Q: The target is NADH-quinone oxidoreductase from Bacteroidota, possibly a single domain of it.

Target sequence: MTNEELKNVLTELLPSAVFEDGGEWVNLFLEASEWKASALKLRNFVSAPFNFMFCLTCVDWKTHFTMVYHLRSTTTLDNIVVKVKLDKTNPEIMTVSDIWRTAEMLEREVYDLFGVQFLEHPDLRRLLLTDDWVGYPLRKDYEDPINMIKL

Starting minibinder: ERERLLRAVRKFAKEIMGYDDEDENINVYVFKKDGKIYLFISRLVYYDDDDDDDDYMIYTLYFVRVKRDGDDYEIEEIVEVKTYRIDLDDDN

Co-folded model of the target and the binder:
């Protein structure tokens, strides 16, 4: 689908979504409280089932976190980016690891580095940092704030 | 400083991870603790196999400590490496 066609369809599927202009792919914001229900609608969307989550990142904006989910339909080859704002003082969001298998490890990566609590995750624990590691190193209030580097 | 770190990451990717500049997703997170510089490196490789619907991903994580040595960063220790297979299908 074109980006305009995809926006029209997604507006009907997710009436509360707020679309963002200027990207190669359709970008939309959803409220954290609506994420799990919306994720199920996206996964089960008959016209373009978003069955593949291929990237999950978190951005620290000092005042809040933004979760960034990259979803693809393997049947239509459409891509979307879903963004969810989280309160930094108590960052919680429902797990989607029961919807997309890649989320199980990718949510643990975000937990390990940012401390986002993925509610109902089956095994939410540090992935790579040691158990005695204090704090979450990618938060901007950590000792030395750090940027993600992509190749 | 960023460019020095990028050079070290590219060298690590080619020499240790076996990265060959294919279109693979490698993410690097850089942070400091107690005066030491760490790299958290994640790599996702997608494999599509037409037989038996067994598409999967290999997810590999590297936790690496580096130090400044002259004009470049050098790998001081590979603290941890973990590799996971993630099976994909239409239902999940």
């Amino acid at each position: 689908m074109t980006n305009e066609e995809l926006k029209n369809v997604l507006t009907e599927l997710l009436p509360s979504a707020v679309f963002e202009d200027g990207g190669e792919w359709v970008n939309l914001f959803l409220e954290a409280s609506e994420w799990k229900a919306s994720a199920l609608k996206l996964r089960n969307f008959v016209s373009a089932p978003f069955n593949f989550m291929f990237c999950l990142t978190c951005v620290d904006w000092k005042t809040h976190f933004t979760m960034v989910y990259h979803l693809r339909s393997t049947t239509t080859l459409d891509n979307i980016v879903v963004k969810v704002k989280l309160d930094k003082t108590n960052p919680e969001i429902m797990t989607v690891s029961d919807i997309w298998r890649t989320a199980e490890m990718l949510e643990r990566e975000v937990y390990d580095l940012f401390g986002v609590q993925f509610l109902e995750h089956p095994d939410l624990r540090r992935l790579l940092l040691t158990d005695d590691w204090v704090g979450y190193p990618l938060r901007k209030d950590y000792e030395d704030p750090i940027n993600m580097i992509k190749l | 400083e960023r460019e020095r770190l990028l050079r070290a990451v590219r060298k690590f990717a080619k020499e240790i991870m076996g990265y060959d500049d294919e279109d693979e997703n490698i993410n690097v997170y850089v942070f400091k603790k107690d005066g030491k510089i760490y790299l958290f490196i994640s790599r996702l490789v997608y494999y599509d196999d037409d037989d038996d619907d067994d598409d999967y991903m290999i997810y590999t994580l590297y936790f690496v400590r580096v130090k400044r040595d002259g004009d470049d960063y050098e790998i001081e220790e590979i603290v941890e490496v973990k590799t996971y297979r993630i099976d994909l299908d239409d239902d999940n």

A: All structures and outcomes here are computed predictions, not experimental measurements.

Q: What happens to affinity when Val28Ala/Phe31Leu/Lys33Gly/Phe63Ile is introduced into the binder?

A: Predicted affinity holds steady, and the starting design remains the incumbent. The pose shifts, moving position 28's backbone hydrogen bond from target Ile149 to Leu151. Leu31 keeps contact with target Trp133, while Gly33 and Ile63 lose it. New packing by the binder's helix on target Leu151 may compensate.

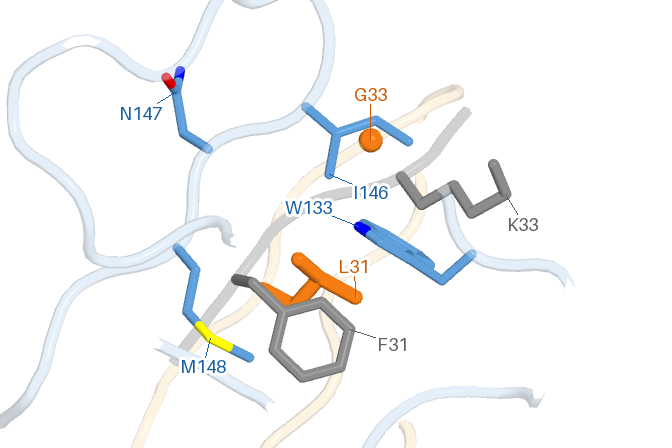
Phe31Leu/Lys33Gly near target Trp133, Ile146 and Met148, with the old binder laid onto the new pose; old side chains are gray, new ones orange and target residues blue. These views use one predicted model apiece and draw its polar contacts as dashes; the text goes by what most predictions agree on, which may be fewer bonds.

Q: Identify the impact of Leu6Val/Tyr29Leu/Tyr38Ile/Tyr84Ile on binding strength.

A: Predicted strength decreases, and no reliable pose emerges. Helix residue Leu6 originally touches target Ile149, while the strand tyrosines cover target Leu113, Trp133 and Met105, among others. Smaller side chains may leave these patches underfilled, but no single substitution can be blamed.

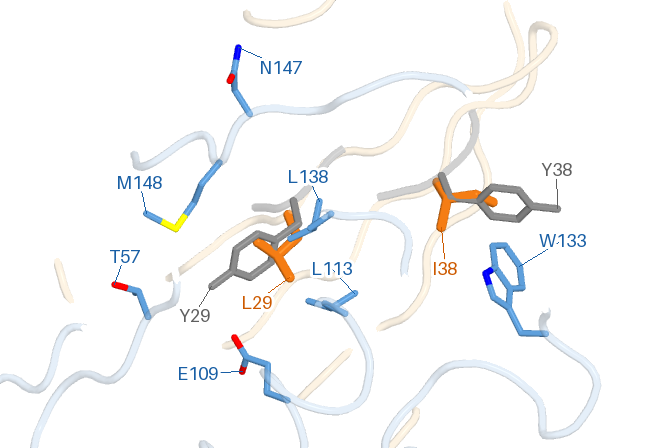
Tyr29Leu/Tyr38Ile laid onto the earlier pose, near target Leu113, Trp133 and Leu138.

Q: Does Phe40Val make the association less stable?

A: No, predicted stability is about the same, so the incumbent stays. On the second strand, valine loses target Glu109 but still reaches Leu113 and Leu128, suggesting that a modest hydrophobic group suffices.

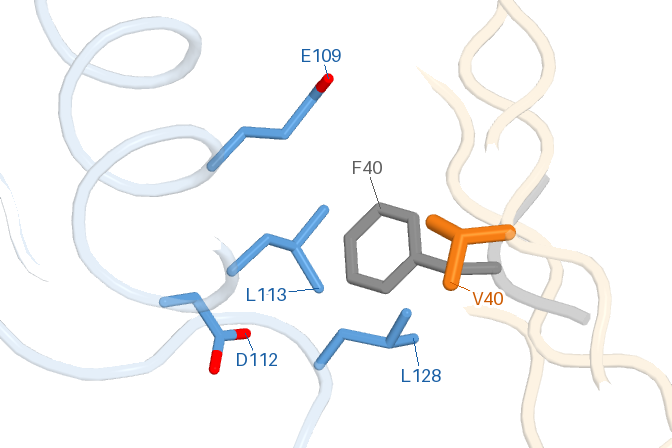
Phe40Val beside target Glu109, Leu113 and Leu128.

Q: What consequence does Glu80Leu/Asp89Leu have for binding?

A: Modelled binding becomes weaker, with no dependable pose. In the incumbent, strand residue Glu80 lies against target Leu128, and loop residue Asp89 forms a salt bridge with target Arg101. Leucine cannot supply that charge, though either substitution could be responsible.

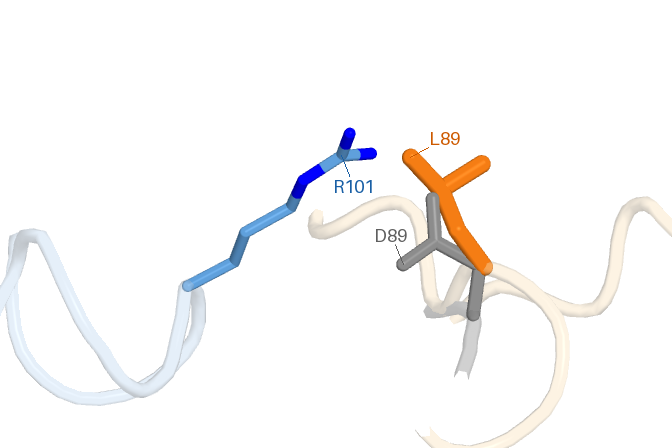
Asp89Leu laid onto the earlier pose, beside target Arg101.

Q: What happens to affinity with Lys32Ile?

A: Predicted affinity falls, and the binder cannot be placed confidently. Lys32, on the first strand, pairs with target Asp144. Isoleucine removes that salt bridge, which may help anchor this pose.

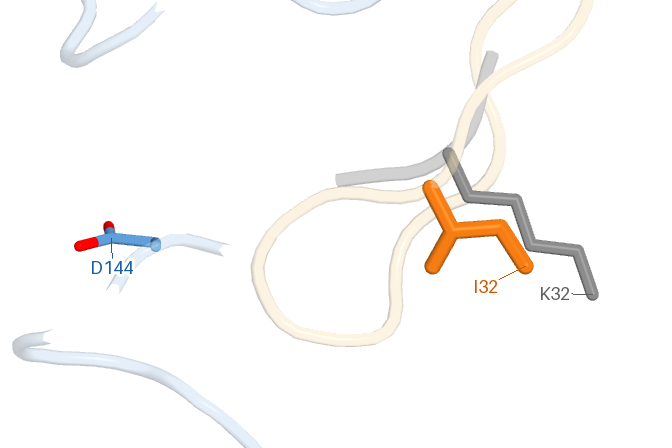
Lys32Ile beside target Asp144.

Q: Identify the impact of Tyr84Phe.

A: Computed binding strength is unaffected, and the incumbent stands. Both rings rest on target Met105 and Leu127 from the fourth strand, so the hydroxyl appears dispensable.

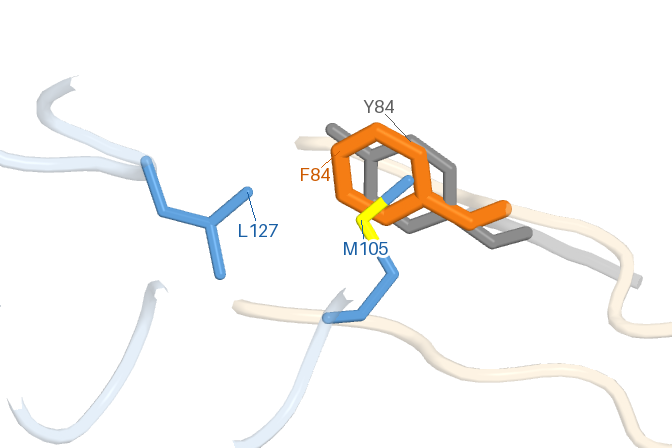
Tyr84Phe with target Met105 and Leu127.

Q: Does Met57Ala destabilize the complex?

A: No, it is predicted to become more stable, and this variant becomes the incumbent. Methionine on the third strand touches target Phe52, whereas alanine makes no lasting contact. Binder Leu44 gains target Phe54, although binder Leu6 loses target Ile149. Removing bulk may let the neighbouring strand settle closer.

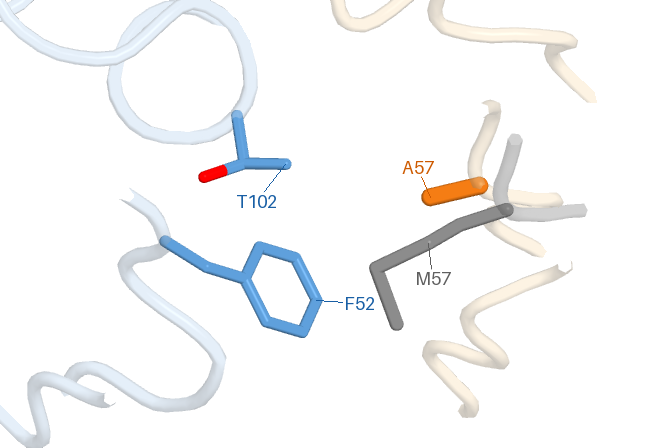
Met57Ala near target Phe52 and Thr102.

Q: What consequence does Phe63Leu have?

A: Predicted binding becomes stronger, and Leu63 is carried forward. This third-strand position gives up target Trp133 but keeps Leu128 and Leu129. Binder Phe40 now reaches target Leu129, and binder Leu6 regains target Ile149. Leucine perhaps fits this hydrophobic patch more comfortably than a rigid ring.

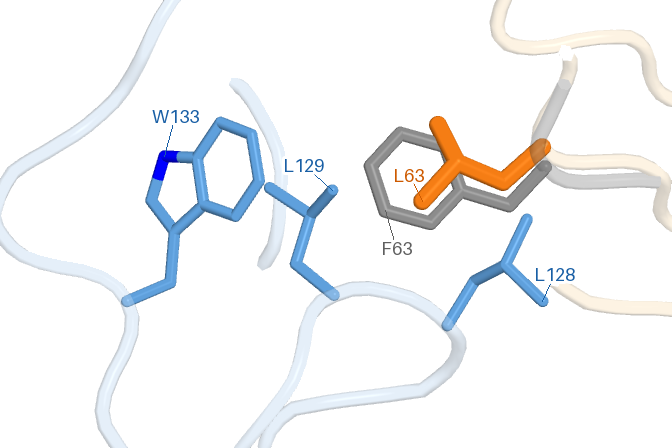
Phe63Leu among target Leu128, Leu129 and Trp133.

Q: How does affinity respond to Phe31Gln/Leu44Arg?

A: Predicted affinity falls sharply, leaving no credible pose. In the incumbent, Phe31 sits against target Trp133, Pro137 and Leu138, and Leu44 against target Phe52, Phe54 and Thr102. Burying an amide and a charge in these largely nonpolar patches is probably costly, though their effects cannot be separated.

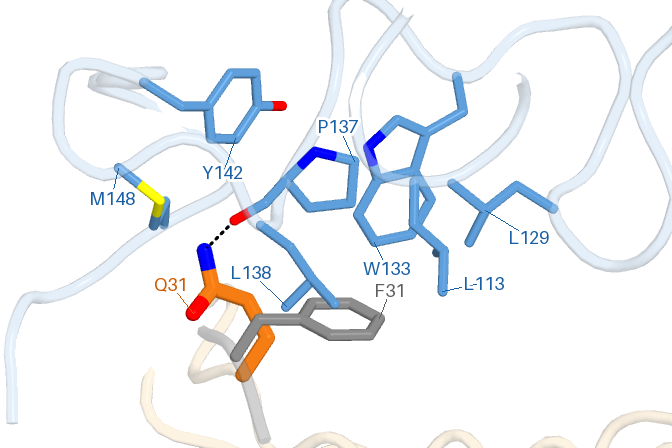
Phe31Gln near target Trp133, Pro137 and Leu138.

Q: Identify the impact of Tyr84Gln.

A: Modelled binding strength decreases. Glutamine keeps target Met105 but loses Leu127, and binder Tyr38 and Phe40 also shed contacts. Since phenylalanine is tolerated here, the broad nonpolar ring is probably what counts.

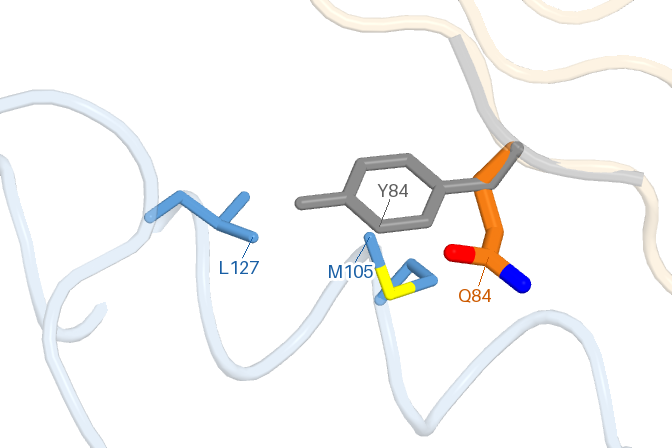
Tyr84Gln with target Met105 and Leu127.

Q: Does Val28Pro make the association less stable?

A: Yes, predicted stability drops. Val28 forms a backbone hydrogen bond with target Ile149, whereas proline only leans on target Leu151. Proline lacks a backbone NH and suits strands poorly, which may explain that loss and the broken hydrogen bond between neighbouring binder Tyr29 and target Glu109.

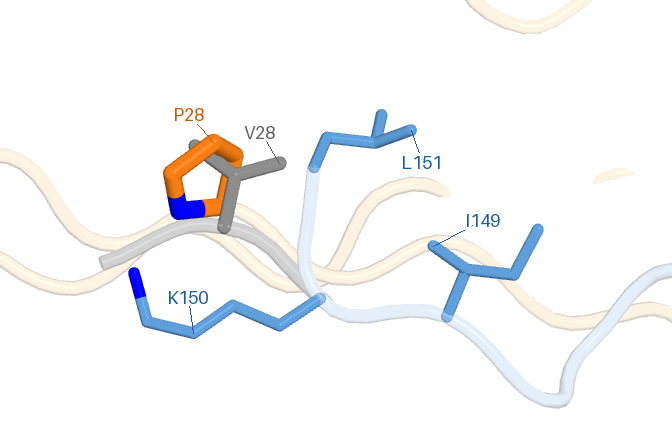
Val28Pro alongside target Ile149, Lys150 and Leu151.

Q: What consequence does Asn25Pro/Ile26Phe/Phe31Ile/Leu44Val have?

A: Binding is predicted to strengthen, and all four enter the incumbent. In the binder's loop, Asn25 only grazes target Phe54, but Pro25 nestles against target Trp25, Phe54, Met148 and Lys150. Phe26 leaves target Leu151 and takes over Val28's backbone bond to target Ile149. Ile31 preserves the earlier contacts, while Val44 keeps target Phe52 and Phe54 and trades Thr102 for Leu106. Better loop packing is a plausible reason, but the credit is shared.

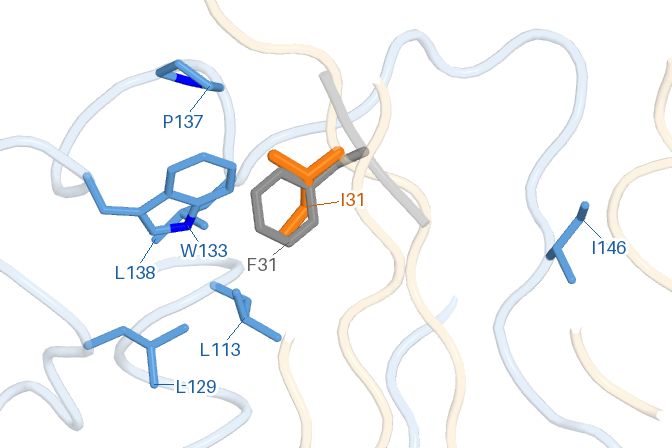
Phe31Ile near target Trp133, Pro137 and Leu138.

Q: What happens to affinity with Arg10Leu/Tyr29Phe/Phe40Tyr/Lys82Leu?

A: Computed affinity falls steeply. Leu10 still touches target Leu151, Tyr40 adds target Leu128, and Leu82 meets target Met105 where lysine only brushed Leu128 and Leu129. However, Phe29 cannot make tyrosine's hydrogen bond to target Thr57, and binder Asp89 loses its salt bridge to target Arg101. These polar losses may outweigh the added packing, though no substitution is isolated.

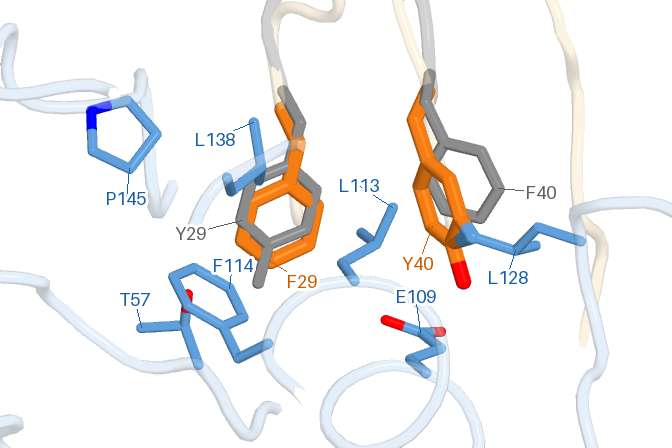
Tyr29Phe/Phe40Tyr near target Thr57, Glu109, Leu113 and Leu128.

Q: Identify the impact of Lys32Trp.

A: Predicted binding strength is essentially unaffected, so lysine stays. In this incumbent Lys32 no longer holds any steady target contact, and tryptophan merely skims target Tyr142. That may be why replacement is tolerated now, unlike when the salt bridge was present.

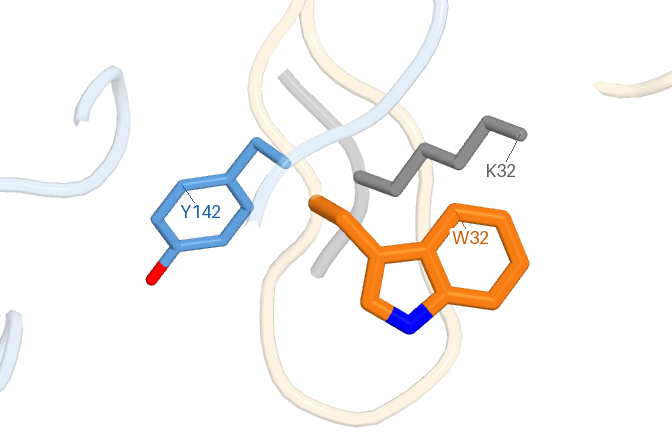
Lys32Trp near target Tyr142.

Q: Does Arg10Lys/Glu24Asp destabilize the complex?

A: No, modelled stability increases, and this becomes the incumbent. Both substitutions conserve charge. Lys10, on the helix, still meets target Leu151, and loop residue Asp24 retains packing on target Phe54 and a salt bridge to target Arg72. Such similar contacts do not explain the gain.

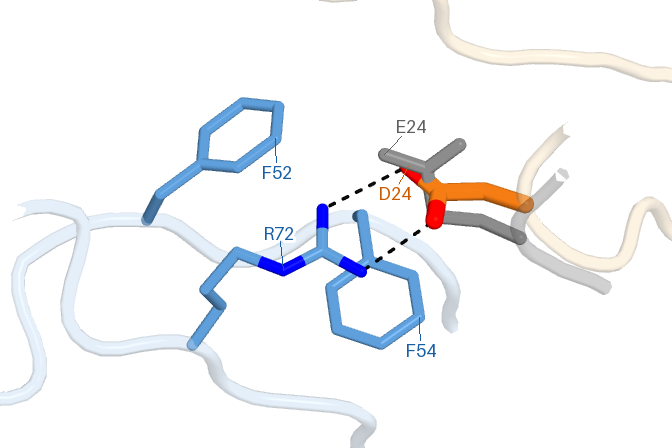
Glu24Asp beside target Phe54 and Arg72.

Q: What consequence does Leu88Ala have?

A: Predicted binding becomes much weaker. Leu88, in the binder's tail, covers target Phe52, which alanine fails to reach. Binder Asn27 and Tyr46 also lose packing on target Thr57 and Thr74, respectively, suggesting that this leucine steadies the wider interface.

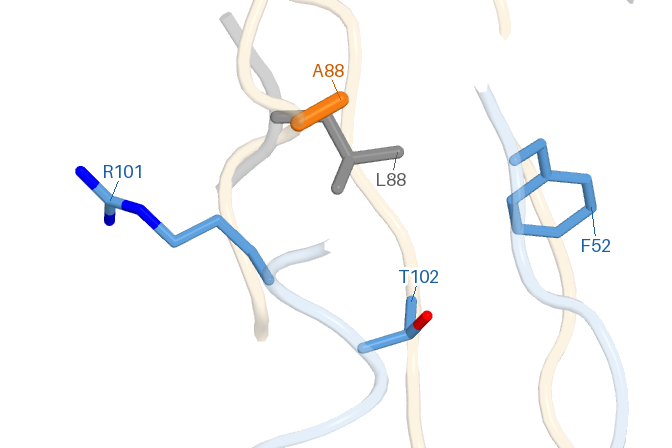
Leu88Ala near target Phe52, Arg101 and Thr102.

Q: What happens to affinity with Asn27Ser/Tyr59Asn/Tyr84Glu/Asp91Ser?

A: Predicted affinity drops greatly, and no trustworthy pose remains. In the incumbent, Asn27 hydrogen-bonds to target Thr57, Glu109 and the Leu56 backbone. Tyr59 also bonds to target Glu109 and, with Tyr84, covers target Met105 and Leu127. Asp91 hardly reaches target Arg43. Disturbing the polar network while removing two rings probably costs too much, though individual contributions are unknown.

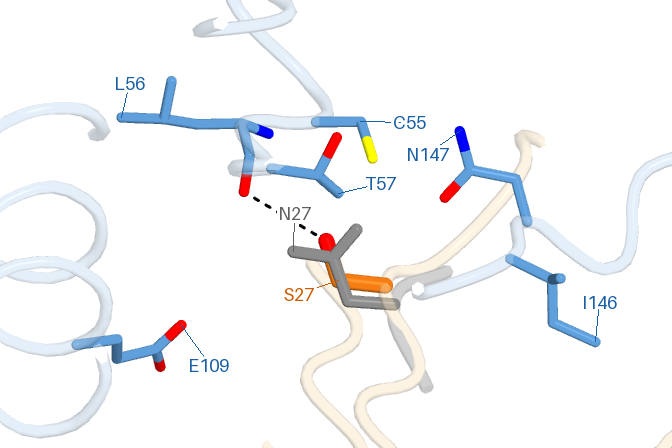
Asn27Ser near target Leu56, Thr57 and Glu109.

Q: Which design is best overall?

A: The incumbent carrying Arg10Lys/Glu24Asp/Asn25Pro/Ile26Phe/Phe31Ile/Leu44Val/Met57Ala/Phe63Leu. It is predicted to bind far better than the starting design, with a confidently modelled interface.

Final sequence: ERERLLRAVKKFAKEIMGYDDEDDPFNVYVIKKDGKIYLFISRVVYYDDDDDDDDYAIYTLYLVRVKRDGDDYEIEEIVEVKTYRIDLDDDN

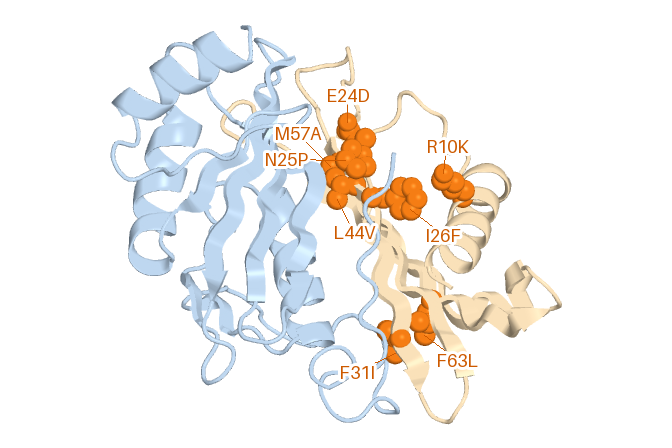
The final complex, with the target pale blue, the binder pale orange and side chains that differ from the start as orange spheres.

Q: What does this target want from a binder?

A: The predictions favor a largely hydrophobic sheet with well-placed polar anchors. Single substitutions support leucine at binder position 88 against target Phe52, an aromatic ring at 84 over target Met105 and Leu127, leucine at 63 against target Leu128 and Leu129, and a small residue at 57. Position 40 tolerates phenylalanine or valine.

Grouped substitutions suggest, less firmly, nonpolar side chains at binder position 31 against target Trp133, and at 25 and 44 around target Phe54. The best model also uses binder Asn27, Ser42 and Tyr59 to hydrogen-bond with target Glu109, binder Tyr29 to bond with the target Cys58 backbone, and binder Asp24 to pair with target Arg72.

The predictions argue against proline at binder position 28, shrinking binder Leu88, placing polar or charged groups on the hydrophobic patches, and trading working salt bridges or hydrogen bonds for nonpolar side chains.